The target was the Stage 0 sporulation protein A homolog from Proteiniborus.

Target sequence: MNPRVLCVDDQYGIRVLLKEILKSDYEVMTVETGEEAIENVWKFAPHVVILDMKLSKMKGTDVLKSIKEINCSIGTIILTGYQDSDLINEIKKSNPEKIIFKPFDIEQIKNSVKELVENSIENTQVS

Starting nanobody (VHH), numbered sequentially along the chain: QVQLVESGGGLVQAGGSLRLSCAASGSTSEIRQNGWYRQAPGKQRDFLAVILSSGITTYADSVKGRFTISRDNAKNTAYLQMNSLKVEDTAVYYCAARILNHPYVLYWGQGTQVTVSS

All structures and effects on binding described here were predicted by computation, not measured.

## Mutant 1: R98A

Binder R98, in CDR3, lay against target W42 and hydrogen-bonded to its backbone. With R98A, predicted affinity was far lower than for the starting design, which remained the template. The mutant could not be placed reliably on the target, suggesting that the long arginine side chain had helped anchor the complex.

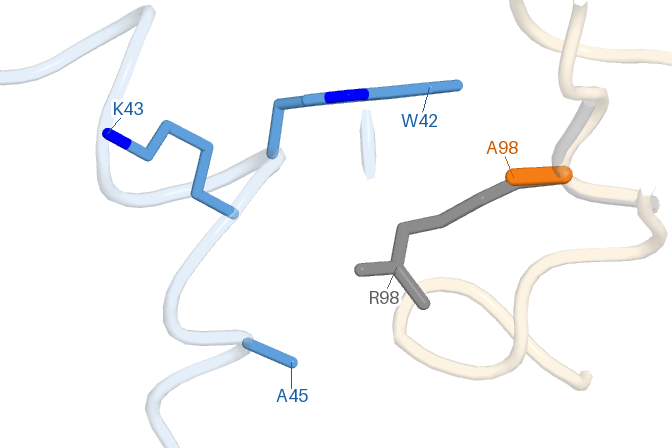
R98A overlaid on the template's pose near target W42, K43 and A45, with the old side chain gray, the new one orange and target residues blue. Each close-up shows one of several predicted models, with close polar atoms joined by dashes; some don't hold up in repeat predictions, and the text doesn't count them.

## Mutant 2: Y104Q

Binder Y104, in CDR3, contacted target A45, H47, N71 and T124 and formed hydrogen bonds to N71 and S120. Y104Q left predicted binding essentially unchanged and was not kept. Glutamine only grazed N71, so the tyrosine's broad contacts apparently contributed little net benefit.

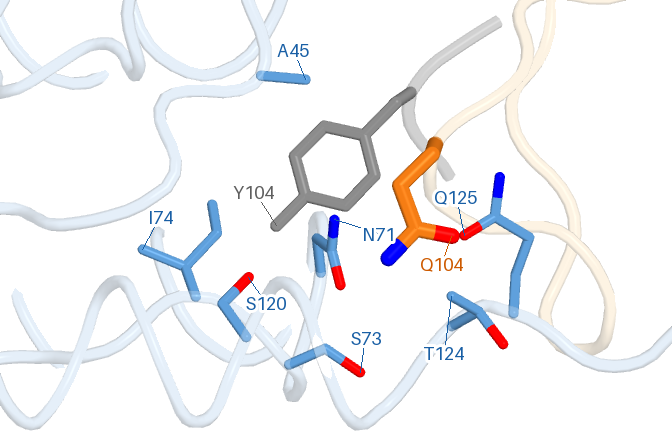
Y104Q with nearby target residues, including A45, N71, S120 and T124.

## Mutant 3: L52A

Binder L52, in CDR2, rested on S66, E69 and I70 of a target helix. L52A was predicted to weaken binding greatly and was discarded. No dependable binding pose emerged, probably because alanine was too short to supply the nonpolar packing against this helix.

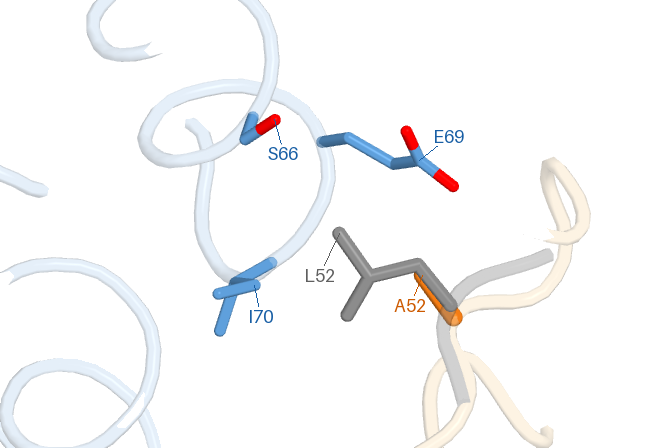
L52A overlaid on the template's pose beside target S66, E69 and I70.

## Mutant 4: T58V

Binder T58, in CDR2, contacted target E39. T58V was computed to be favorable, and this mutant became the template. Valine touched target E35 and I38 as well as E39. Exchanging a hydroxyl for a methyl group preserved the branched shape and likely suited the hydrophobic I38 better.

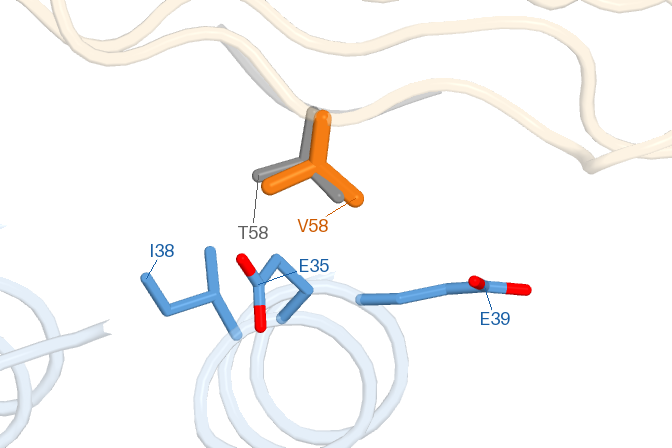
T58V with target E35, I38 and E39.

## Mutant 5: I56V

Binder I56, in CDR2, made only glancing contact with target I38, M58 and S66. Predicted binding was improved by I56V, which joined T58V in the template. Valine, one carbon smaller, still brushed I38 and S66 but no longer reached target M58. These marginal contacts did not explain the gain.

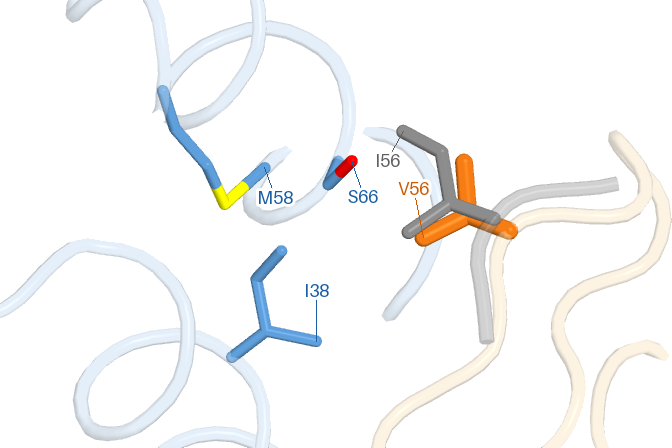
I56V with target I38, M58 and S66.

## Mutant 6: Q33Y

Binder Q33, in CDR1, sat against target W42 and I70 and hydrogen-bonded to the backbone of E69. Q33Y was predicted to impair binding severely, and the template was retained. The mutant had no well-defined placement on the target. A rigid aromatic ring may have been too bulky for the space beside W42 and I70.

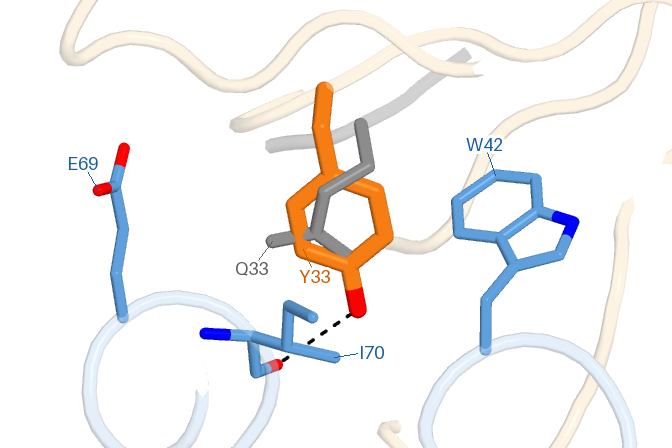
Q33Y with target W42, E69 and I70.

## Mutant 7: L52I

L52I moved the branch point of the CDR2 side chain that met target S66, E69 and I70. Predicted affinity was about the same, so leucine stayed. Isoleucine reached the same residues, although binder framework residue Y37 lost its packing against target W42. A branched hydrophobic residue of equal size seemed an adequate substitute.

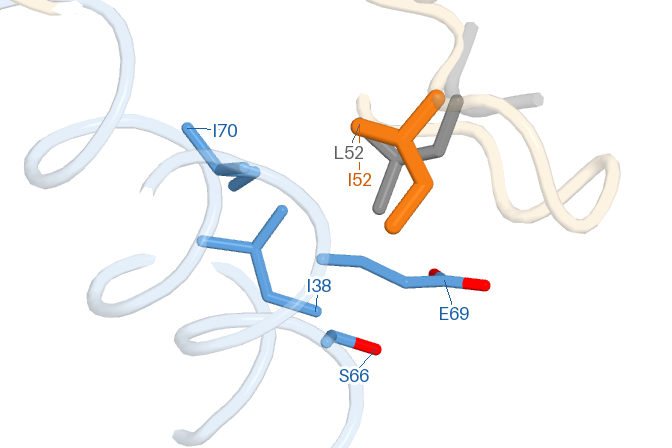
L52I with target I38, S66, E69 and I70.

## Mutant 8: L52M

L52M put a longer, unbranched side chain where binder L52 touched target S66, E69 and I70. Predicted binding was reduced, and the edit was dropped. Methionine kept those contacts, but binder S54 lost its hydrogen bonds to target E69, and binder Y104 lost contact with target H47. The different shape may have disturbed how CDR2 sat on the helix.

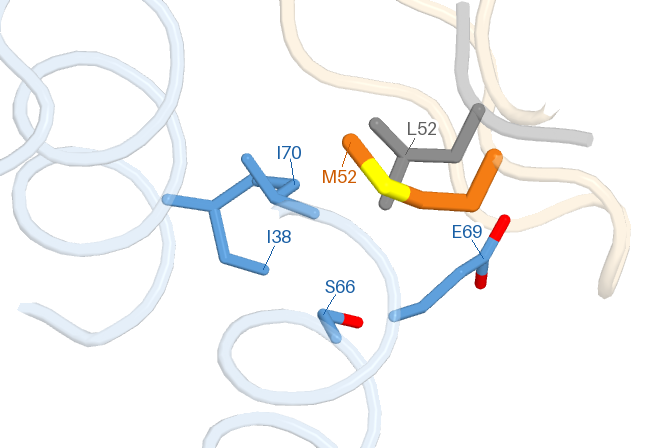
L52M with target I38, S66, E69 and I70.

## Mutant 9: Y59H

Binder Y59, in CDR2, only skimmed target E39. Y59H was computed to be roughly neutral and was not adopted. Histidine made no persistent contact with the target, consistent with a position outside the working interface.

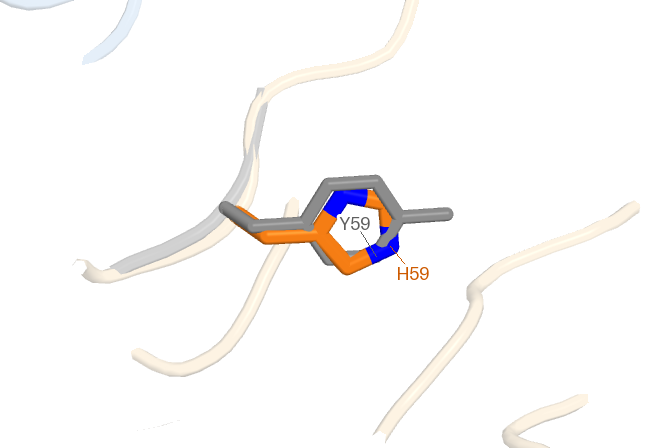
Y59H, with no target residue near enough to be drawn.

## Mutant 10: S54D

Binder S54, in CDR2, hydrogen-bonded to target E69 through both its backbone and its hydroxyl. S54D was computed to be strongly unfavorable, so serine was retained. Aspartate formed neither bond and scarcely reached E69. Its carboxylate could not replace the hydroxyl as a donor and probably repelled the negatively charged glutamate.

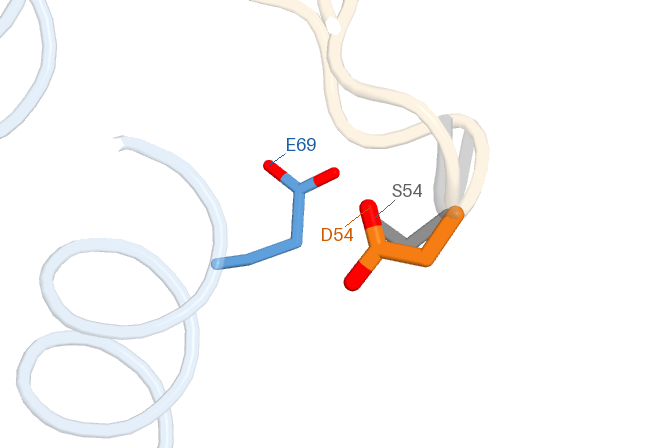
S54D with target E69.

## Mutant 11: Q33A

Q33A shortened the CDR1 glutamine that contacted target W42 and I70 and bonded to the E69 backbone. Predicted affinity was higher, and the template became Q33A/I56V/T58V. Alanine kept only the W42 contact. Elsewhere, binder A96 gained packing against W42, while binder Y104 lost its hydrogen bond to target N71. Together with Q33Y, this suggested a tight site where a small residue let W42 settle against the binder, outweighing the lost bonds.

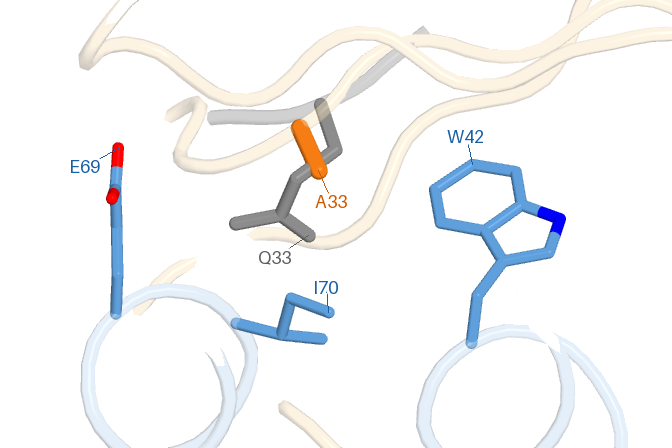
Q33A with target W42, E69 and I70.

## Mutant 12: Y104T

In the new template, CDR3 residue Y104 lay against target A45, H47, N71 and T124 and hydrogen-bonded to S120. Predicted binding was effectively unchanged by Y104T, which was not carried forward. Threonine retained only the A45 contact, and binder R98 gained a hydrogen bond to the backbone of target K43. As with glutamine, the ring appeared dispensable.

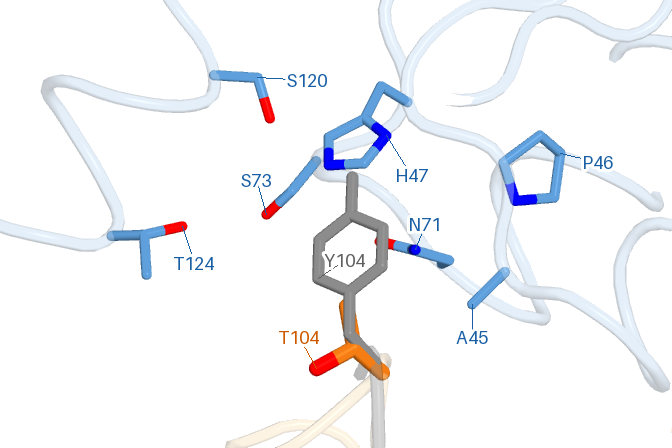
Y104T with nearby target residues, including A45, H47, N71, S120 and T124.

## Mutant 13: Y104F

Y104F removed the hydroxyl that linked binder Y104 to target S120, leaving the ring that met A45, H47, N71 and T124. Predicted affinity again stayed level, and tyrosine remained. Phenylalanine kept the ring contacts and added target S73. Binder R98 gained contact with target I70 and a hydrogen bond to the K43 backbone, and the backbone of binder P103 bonded to target N71. Neither adding nor removing contacts around this position seemed to matter much.

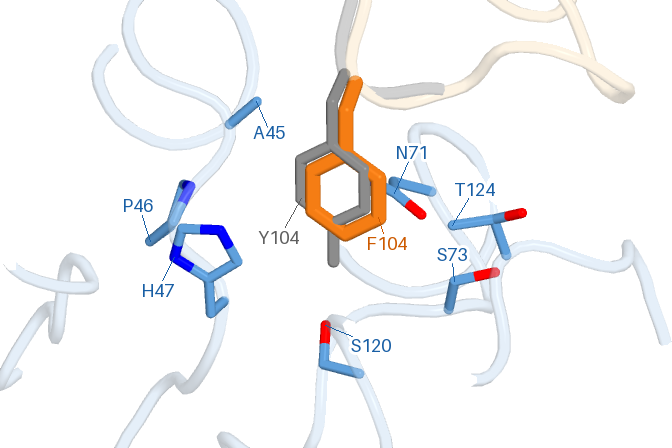
Y104F with nearby target residues, including A45, H47, N71, S73 and T124.

## Mutant 14: G35R

Binder G35, in CDR1, lay just within reach of target W42. G35R was predicted to weaken binding sharply and was rejected. Arginine contacted W42, but the binder shifted: its A33 and Y37 lost their packing against W42, and the Y37 hydrogen bond disappeared. In the new pose, binder R32 and the A33 backbone engaged target E69, and binder V58 met W42. Glycine had probably left room that the tryptophan needed.

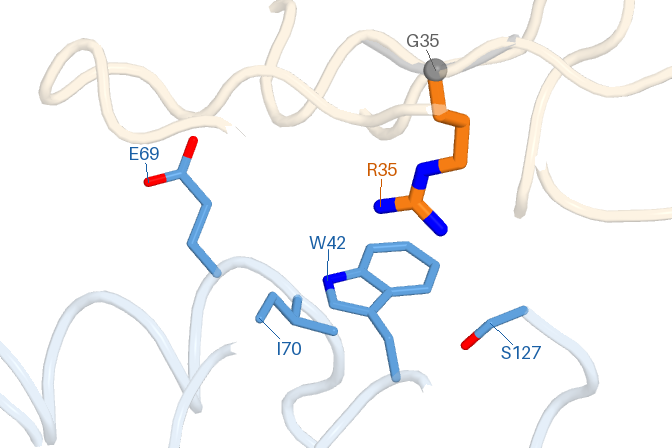
G35R with target W42, E69, I70 and S127, the template overlaid on the mutant's pose.

## Mutant 15: L100N

Binder L100, in CDR3, made only slight contact with target C72. L100N had no clear effect on predicted binding and was not kept. Asparagine touched C72 just as lightly, suggesting that hydrophobicity mattered little at this peripheral position.

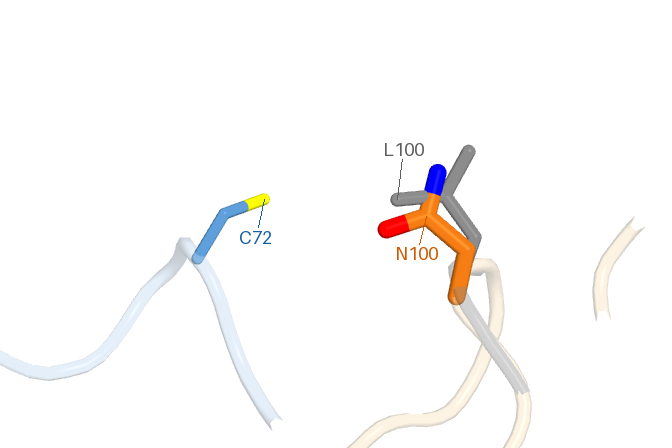
L100N with target C72.

## Mutant 16: P103G

Binder P103, in CDR3, rested against target N71. P103G was computed to be about neutral, leaving the template as it was. Glycine only grazed target A45, I70 and N71, while binder R98 and Y104 gained contacts with target I70 and S73, respectively. Small adjustments of a more flexible loop may have offset the loss of the proline ring.

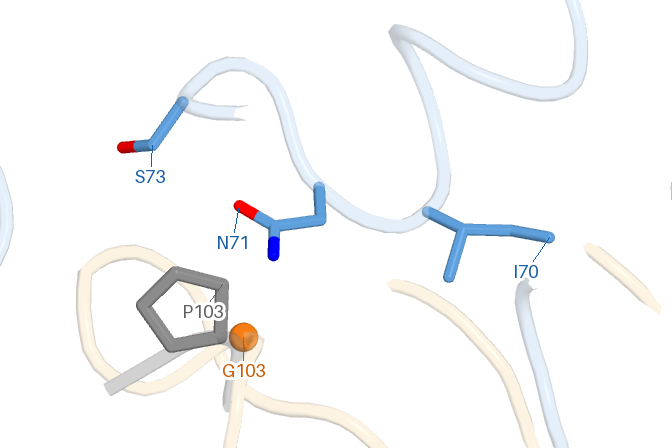
P103G with target I70, N71 and S73.

## Final design and the target's preferences

The best design was Q33A/I56V/T58V, with a confidently modelled interface and much higher predicted affinity than the starting nanobody.

Final sequence: QVQLVESGGGLVQAGGSLRLSCAASGSTSEIRANGWYRQAPGKQRDFLAVILSSGVTVYADSVKGRFTISRDNAKNTAYLQMNSLKVEDTAVYYCAARILNHPYVLYWGQGTQVTVSS

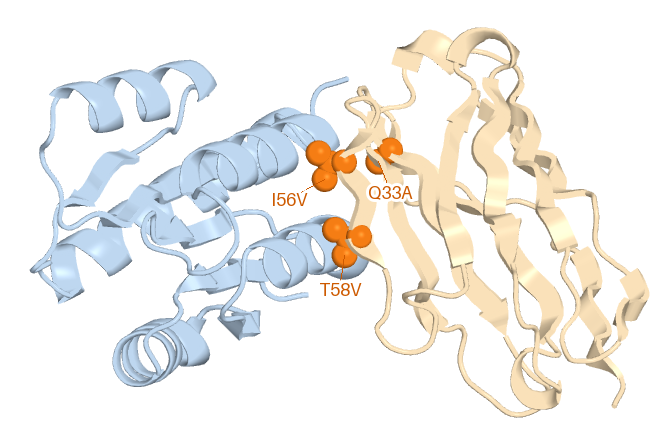
The final complex, with the target pale blue, the binder pale orange and the side chains changed by Q33A/I56V/T58V as orange spheres.

The predictions favored a binder that surrounded target W42 without crowding it. Binder Y37, F47, V50, A96, R98 and L106 lined this site, with Y37 and R98 also supplying hydrogen bonds. Of these, only R98 was edited, and its long side chain was strongly preferred to alanine. Small residues were favored alongside them: alanine at binder position 33 and glycine at 35.

Against target S66, E69 and I70, the predictions favored leucine or isoleucine at binder position 52, with the neutral donors S53 and S54 bonding to E69. Valine was preferred at binder positions 56 and 58, near target I38. Binder framework residue K64 formed a salt bridge with target E35 in the final model, but its contribution was not tested.

Binder positions 59, 100, 103 and 104 tolerated the edits tried without predicted gain. The changes to avoid, according to the predictions, were bulk at binder positions 33 and 35, truncation of R98 or L52, methionine at 52, and a negative charge at 54 facing target E69.